Sequence variants of a nanobody against Enterococcus faecalis glucosamine-6-phosphate deaminase

The nanobody covers a surface of helices and loops on Enterococcus faecalis glucosamine-6-phosphate deaminase, where aromatic side chains lie among polar and charged ones. All structures and binding effects described here are model predictions, not experimental findings.

Target sequence: MQIIRVANAEEGGKKAFELIKEGMNNGAKVLGLATGSTPETLYKEMTASDVDFTEMTSVNLDEYVGLGGEDEQSYRYFMNKHLFDKKPFKETFVPNGKAEDLDAASAEYEKIIDAHPVDIQILGIGQNGHIGFNEPGTPLDSLTHVVELTESTINANKRYFDKVEDVPTRAVSMGIGSIMKGKKMILMAYGEAKAEAIKGMIDGPVTTDMPASALQNHQDVVVIIDDAAASKL

Starting nanobody sequence: EVQLVESGGGLVQPGGSLRLSCAASGFTFSYYLMSWVRQAPGKGLEWIGRIEVSDIIYYNPSLKSLVTISRDNSKNTLYLQMNSLRAEDTATYYCARNSDDYIPAFDIWGQGTTVTVSS

Computed backbone of the complex, before any changes:
């Protein structure tokens, strides 16, 4: 793993964008993308730039079951609002949260991943070490699959919905094995709340209890972190 | 310690305007999404909107015409501007920090500030 220290999240977004531009200059065509507060400074740099993404394909990590692109709380909506509406791509893939057969949709999404090998994968990390919705205990060779959300996640989302039956209880997520198919990983993390996860990812054993630790087995990983996120290394 | 402290509540006449503030401390404010939520007497929580790290704003569609959310990262402060207030806008108004792990989940709440709209 190559560790890049940055002063703050804005500097991290600029550094990640410089690495993306280098990759594009070297023929990268497919970006793996994530939602969350962490990549927002990257998307701000991309949208403020004059770089043309119309020959690029994007592949997102996950989506809530029951939500689609018109739902403001969906990850498709997030990506449209933060990036795709301002910087058109050739194609943009997000898992289909509204599919009637979620297992078939998950298998189909894995075929999309195989047909569009990710050149550069952007990742965040959860405080417990998860990547995508791959929580502690997820098999490290897992592919795209349906995940049951935790009670804490369901409860935290209730405030955005008038009716409890509208609250997502499941997601479709790329598995850890799906993520590991990418050629280059750029993992970003900021703030002291991430410090234990970053320590476990870099210094800890490769284990299902720390999903991000699977990245120790990857050949090309760049970790972009501020001093607070690195504080336990 | 992580803290959110709302202020600016009070009594206002119908049709009036009010600006609420939320002072944040104990964390890097600019790294987090921040939300406003309200609770009318005897009612459940109602999400008002959130401002992203990128300053992109999401609003509850039913409240969008009444409110404006902004933030000032140099002052670690979140703002809610409310206009054309009605009696039904009487509520306790809370700011909340959104978790980075699972958007758009909440992890930290303020104590709230009370707004009363009455003639």
């Amino acid at each position: 793993m190559q560790i890049i220290r940055v002063a703050n999240a804005e500097e991290g977004g600029k550094k990640a964008f410089e690495l993306i531009k280098e990759g594009m200059n070297n023929g990268a065509k497919v970006l793996g993308l994530a939602t969350g507060s962490t990549p927002e400074t990257l998307y701000k740099e991309m949208t403020a730039s004059d770089v043309d993404f119309t020959e690029m394909t994007s592949v997102n990590l996950d989506e809530y079951v029951g939500l689609g692109g018109e739902d403001e709380q969906s990850y498709r909506y997030f990506m449209n609002k933060h990036l795709f509406d301002k910087k058109p791509f050739k194609e943009t893939f997000v898992p289909n949260g509204k599919a009637e057969d979620l297992d078939a949709a998950s298998a189909e999404y894995e075929k999309i991943i195989d047909a569009h090998p990710v050149d550069i994968q952007i990742l965040g990390i959860g405080q417990n070490g998860h990547i995508g919705f791959n929580e502690p205990g997820t098999p490290l060779d897992s592919l795209t699959h349906v995940v049951e959300l935790t009670e804490s996640t369901i409860n935290a989302n209730k405030r955005y919905f008038d009716k409890v039956e509208d609250v997502p209880t499941r997601a479709v997520s790329m598995g850890i094995g799906s993520i590991m198919k990418g050629k280059k990983m750029i993992l970003m993390a900021y703030g002291e709340a991430k410090a234990e996860a970053i320590k476990g990812m870099i210094d800890g054993p490769v284990t299902t209890d720390m999903p991000a630790s699977a990245l120790q087995n990857h050949q090309d990983v760049v970790v972009i972190i501020d001093d607070a996120a690195a504080s336990k290394l | 310690e992580v803290q959110l402290v709302e202020s600016g509540g009070g009594l206002v006449q119908p049709g009036g305007s009010l600006r609420l503030s939320c002072a944040a401390s104990g964390f890097t404010f600019s790294y987090y999404l921040m939300s406003w939520v309200r609770q009318a007497p005897g009612k459940g929580l109602e999400w008002i909107g959130r401002i992203e790290v990128s300053d992109i704003i999401y609003y509850n569609p039913s409240l969008k015409s009444l409110v404006t959310i902004s933030r000032d990262n140099s002052k670690n402060t979140l703002y809610l501007q409310m206009n054309s207030l009605r009696a039904e806008d009487t509520a306790t108004y809370y700011c909340a920090r959104n978790s980075d792990d699972y958007i758009p989940a909440f992890d930290i709440w303020g104590q709230g500030t009370t707004v009363t709209v009455s003639s």

Residues are numbered sequentially along each chain. Each design is made from, and compared with, the best sequence so far, called the incumbent.

1. The sequence that changes glutamate 52 to arginine, in CDR2, is predicted to bind far more loosely. Arg52 turns a like-charge pairing with target Glu40 into a salt bridge, but loses the hydrogen bond to target His82, and the pose shifts. The long side chain may fit poorly despite its complementary charge.

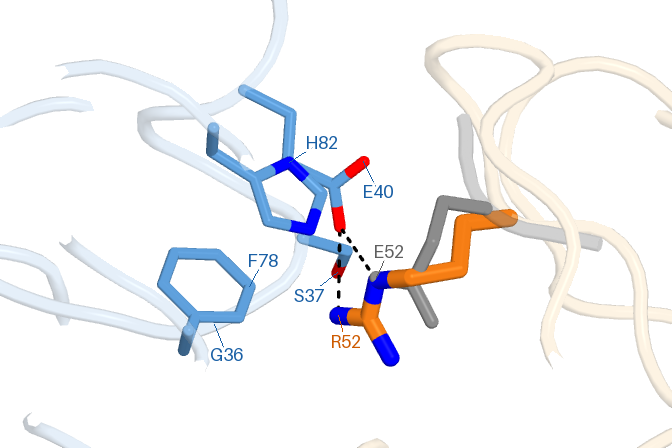
Glutamate 52 to arginine near target Glu40, Phe78 and His82, with the old side chain gray, the new one orange and target residues blue. Throughout, dashed lines are the polar contacts of just the one model drawn; the text counts only contacts that most of the models share.

2. This design models valine 53 to arginine in CDR2 with aspartate 100 to asparagine, isoleucine 103 to phenylalanine and phenylalanine 106 to tryptophan in CDR3, and the combination appears to impair binding severely. Arg53 gains a salt bridge with target Glu40 and Phe103 reaches target Tyr75, while position 100 loses its salt bridge with target Lys194. That loss may contribute, although the changes cannot be separated.

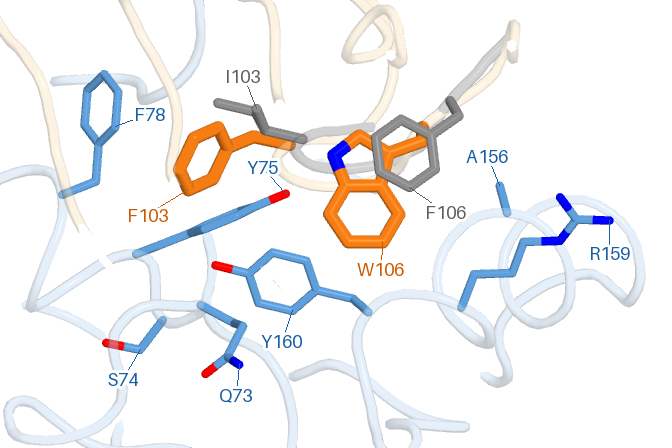
Isoleucine 103 to phenylalanine and phenylalanine 106 to tryptophan, with target Tyr75, Phe78, Arg159 and Tyr160.

3. The arginine 50 to serine variant, in CDR2, is expected to lose much of its affinity. Serine lacks arginine's reach, and the hydrogen bond to target Gln73 disappears. The nanobody shifts and its Tyr31 leaves target Ala9 and Tyr190, suggesting that Arg50 helps set the orientation.

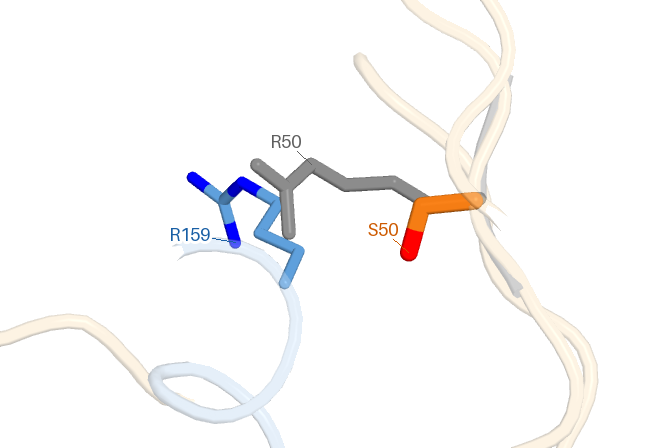
Arginine 50 to serine near target Arg159, with the old binder laid onto the new pose.

4. The variant combining valine 53 to arginine, serine 54 to asparagine and isoleucine 56 to aspartate in CDR2 with proline 104 to methionine in CDR3 is computed to bind less tightly than the incumbent. In a shifted pose, Met104 exchanges target Tyr160 for Tyr64, Gln73 and Pro168. Arg53 pairs with target Glu10, and position 56 loses target His82. No single change can be blamed.

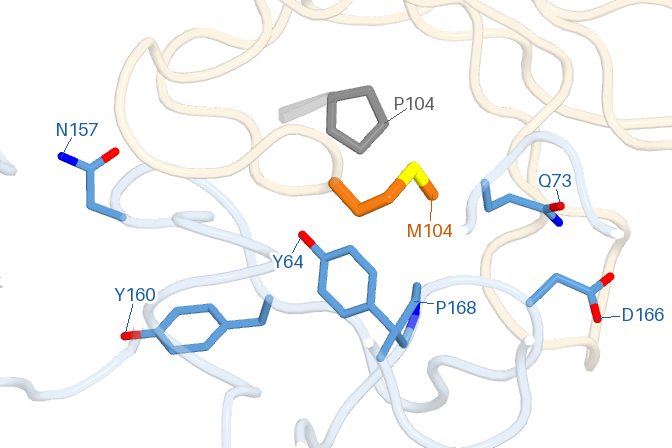
Proline 104 to methionine, with target Tyr64, Gln73, Tyr160 and Pro168.

5. With tyrosine 31 to serine, tyrosine 58 to phenylalanine, aspartate 100 to proline and tyrosine 102 to aspartate, spanning all three CDRs, the predicted grip loosens sharply. The binder cannot be placed reliably, so its new contacts are unknown. Possible costs include removing the Tyr31 ring from target Tyr190, the Tyr102 ring from target His130 and Phe133, and the Asp100 charge from target Lys194.

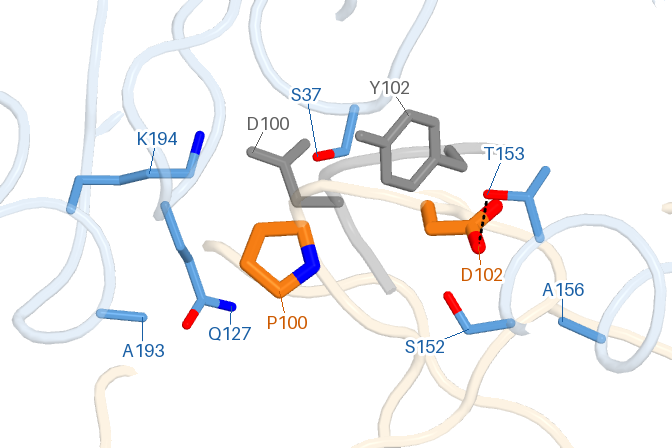
Tyrosine 102 to aspartate and aspartate 100 to proline, with target Ser37, Gln127, Thr153 and Lys194.

6. The sequence containing tyrosine 58 to isoleucine, in CDR2, is predicted to bind with essentially unchanged tightness. Ile58 still lies against target Tyr77 and Lys81 and trades target His82 for Glu72, so the ring seems dispensable. The starting sequence remains the incumbent.

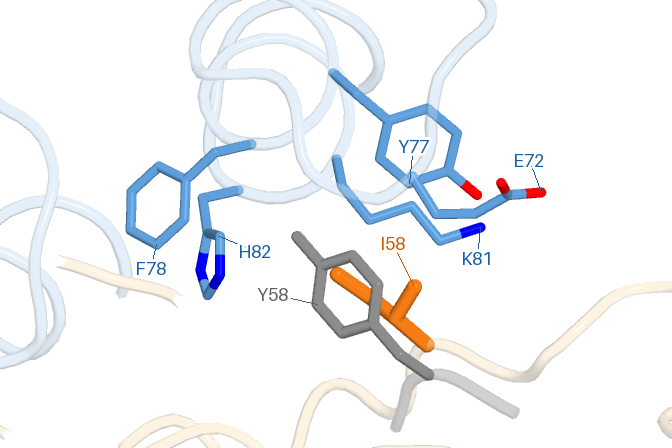
Tyrosine 58 to isoleucine, with target Glu72, Tyr77, Lys81 and His82.

7. Modeled here are glutamate 52 to serine and tyrosine 58 to phenylalanine in CDR2, with isoleucine 103 to proline and proline 104 to leucine in CDR3, and together they appear to enhance binding. Ser52 replaces the like-charge pairing with target Glu40 by a hydrogen bond, and Phe58 adds contact with target Phe78. The pose shifts, leaving Pro103 with little contact and Leu104 against target Tyr64, Gln73 and Pro168. Relieved repulsion and new nonpolar packing are plausible causes, though neither is isolated. All four changes are carried forward.

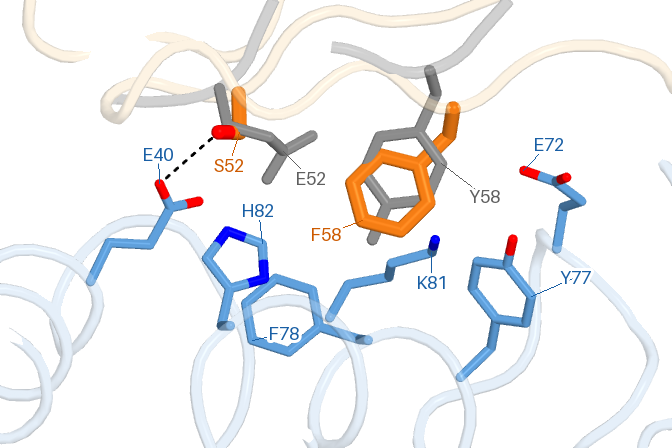
Tyrosine 58 to phenylalanine and glutamate 52 to serine, with target Glu40, Tyr77, Phe78 and His82.

8. The isoleucine 57 to threonine variant, in CDR2, is expected to gain slightly in affinity and becomes the incumbent. Ile57 has no persistent contact, whereas the Thr57 backbone hydrogen-bonds to target Lys81. Binder Lys64 also pairs with target Glu72, so the benefit may come indirectly, through loop positioning.

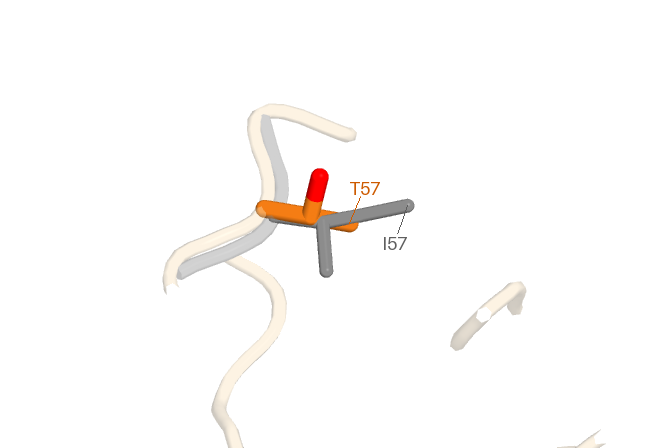
Isoleucine 57 to threonine, with no target residue close enough to draw.

9. The tyrosine 31 to aspartate variant, in CDR1, is computed to bind about as tightly as the incumbent and is not retained. Asp31 gives up target Ala9, Tyr190 and Asp226 and only grazes target Ser37. New contacts from binder Arg50 and Phe58 to target Glu72 may compensate.

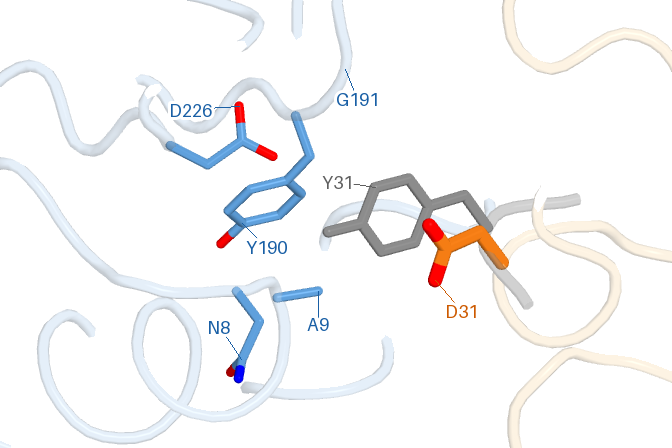
Tyrosine 31 to aspartate, with target Ala9, Tyr190 and Asp226.

10. The predicted grip of the phenylalanine 58 to threonine variant tightens slightly, and the change is kept. The smaller residue leaves target Tyr77, Phe78, Lys81 and His82 for Glu72. Binder Trp47, Arg50 and Pro61 also engage that glutamate, suggesting that threonine lets its neighbors settle around it.

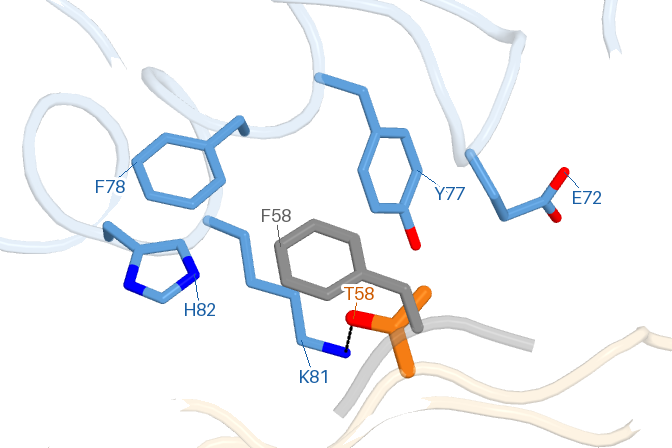
Phenylalanine 58 to threonine, with target Glu72, Tyr77, Phe78, Lys81 and His82.

11. The sequence containing serine 52 to glutamine, valine 53 to asparagine, threonine 58 to methionine and aspartate 100 to tyrosine is predicted to bind far more loosely. Tyr100 rests against target Lys194 but cannot form aspartate's salt bridge. Met58 returns to the target Tyr77 patch, and binder Trp47 and Arg50 release target Glu72. Either loss may matter, as may the larger residue at 52.

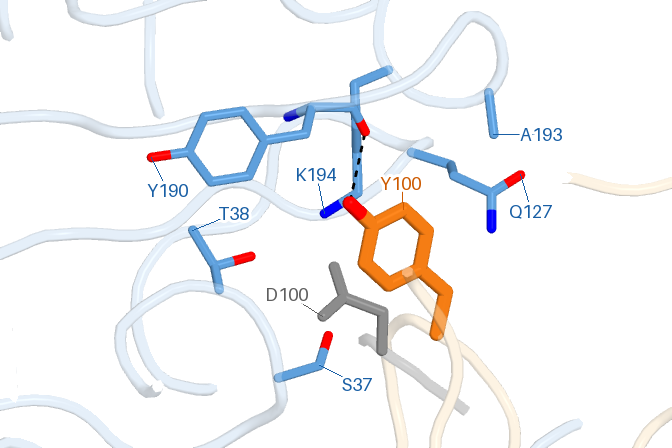
Aspartate 100 to tyrosine, with target Ser37, Thr38, Tyr190 and Lys194.

12. Modeled alone, valine 53 to arginine appears to leave binding unaffected and is not retained. Arg53 keeps valine's contacts with target Glu40 and adds target Ser37 and Thr41 without evident benefit. It is therefore a less likely cause of the results in designs 2 and 4, although the background differs.

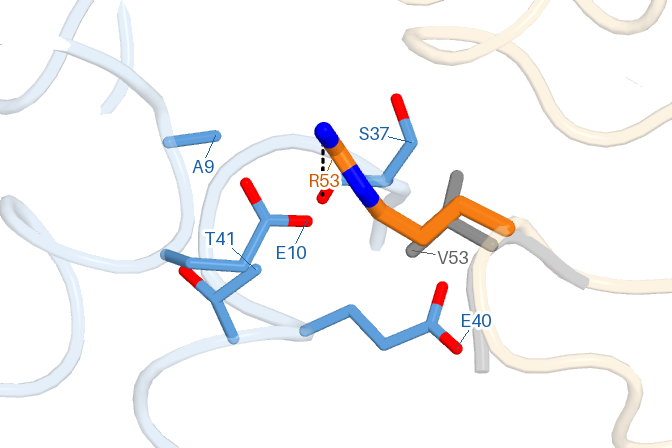
Valine 53 to arginine, with target Ser37, Glu40 and Thr41.

13. The CDR3 variant with proline 103 to leucine, leucine 104 to tyrosine, alanine 105 to asparagine and aspartate 107 to lysine is expected to lose affinity. Leu103 trades target Gly36 for Phe78, Tyr104 extends to target Leu67 and Asp166, and the other two remain peripheral. The added bulk may displace the loop, since binder Asp101 loses contact with target Gly126, but the contacts give no clear explanation.

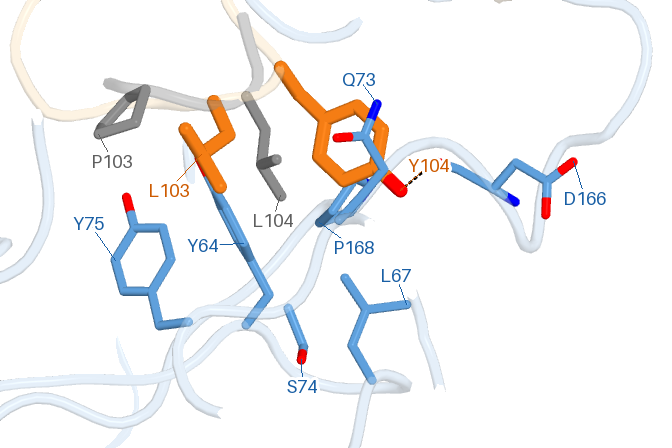
Leucine 104 to tyrosine and proline 103 to leucine, with target Tyr64, Leu67, Tyr75 and Asp166.

14. The aspartate 101 to isoleucine variant, in CDR3, is computed to bind less tightly than the incumbent. Ile101 still touches target His130 but forfeits the salt bridge with target Lys194 and the hydrogen bond to the backbone of target Gln127. This polar site apparently suits a carboxylate better than a hydrocarbon.

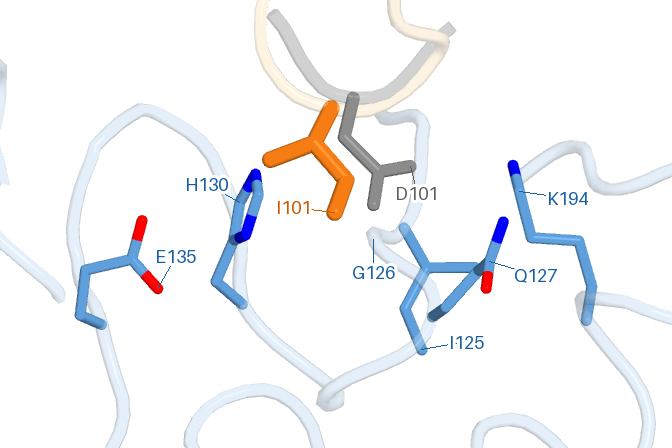
Aspartate 101 to isoleucine, with target Gly126, Gln127, His130 and Lys194.

15. The predicted grip of the threonine 58 to asparagine variant loosens. Asn58 adds hydrogen bonds to target Glu72, but binder Trp47, Arg50 and Pro61 all lose contact with that residue. The direct bonds seem to be worth less than the arrangement they replace.

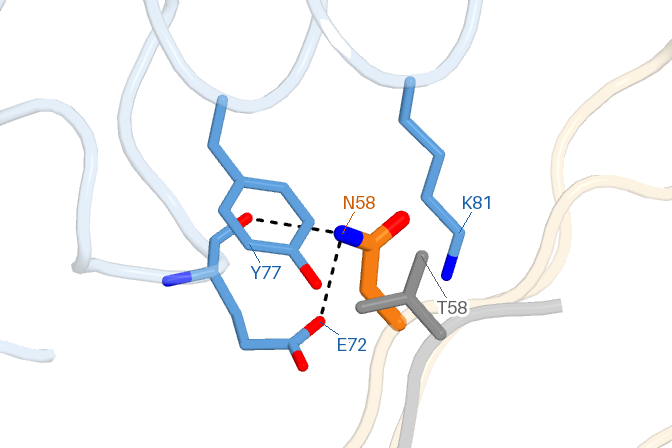
Threonine 58 to asparagine, with target Glu72, Tyr77 and Lys81.

16. The sequence containing tyrosine 31 to arginine is predicted to bind with much the same tightness and is not retained. Arg31 preserves the packing against target Ala9 and Tyr190, and hydrogen-bonds to the latter's backbone instead of to target Asp226. Together with design 9, this suggests a tolerant position.

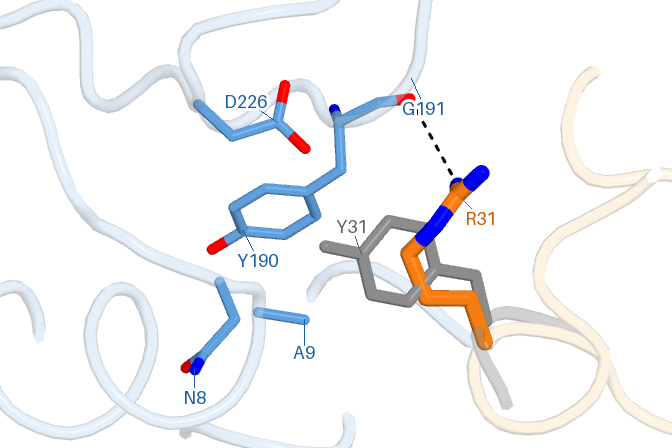
Tyrosine 31 to arginine, with target Ala9, Tyr190 and Asp226.

Design 10 is the best overall, with a confidently modeled interface and far stronger predicted binding than the starting sequence. It differs from the start by Ser52, Thr57, Thr58, Pro103 and Leu104.

Final nanobody sequence: EVQLVESGGGLVQPGGSLRLSCAASGFTFSYYLMSWVRQAPGKGLEWIGRISVSDITTYNPSLKSLVTISRDNSKNTLYLQMNSLRAEDTATYYCARNSDDYPLAFDIWGQGTTVTVSS

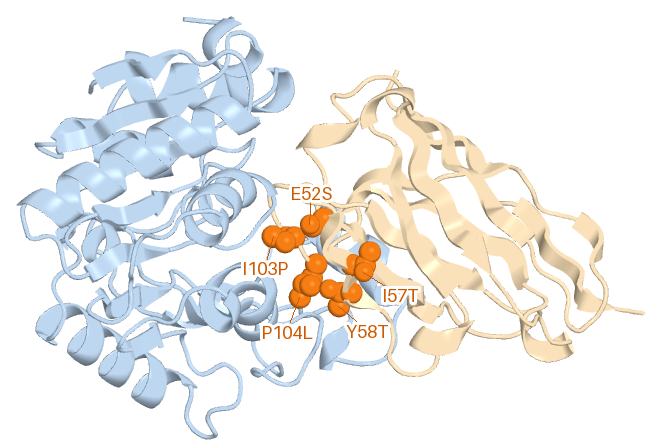
The final complex, with the target pale blue, the binder pale orange and side chains that differ from the start as orange spheres.

The predictions favor an acidic CDR3 facing target Lys194. The clearest case is binder Asp101, while the support for Asp100 comes only from combined changes. The same caution applies to aromatic Tyr102 against target His130 and Phe133, and to nonpolar Pro103 and Leu104 beside target Tyr75. In CDR2, the predictions favor the long Arg50, a small neutral hydrogen-bond donor at 52 opposite target Glu40 and, more modestly, threonines at 57 and 58, with framework Trp47 and Pro61 packed against target Glu72. Binder position 31 accepts either charge, and 53 accepts valine or arginine. The predictions weigh against removing the CDR3 carboxylates, shortening Arg50 to serine, and placing arginine at 52 or asparagine at 58, where a new salt bridge or hydrogen bond comes at the expense of existing contacts.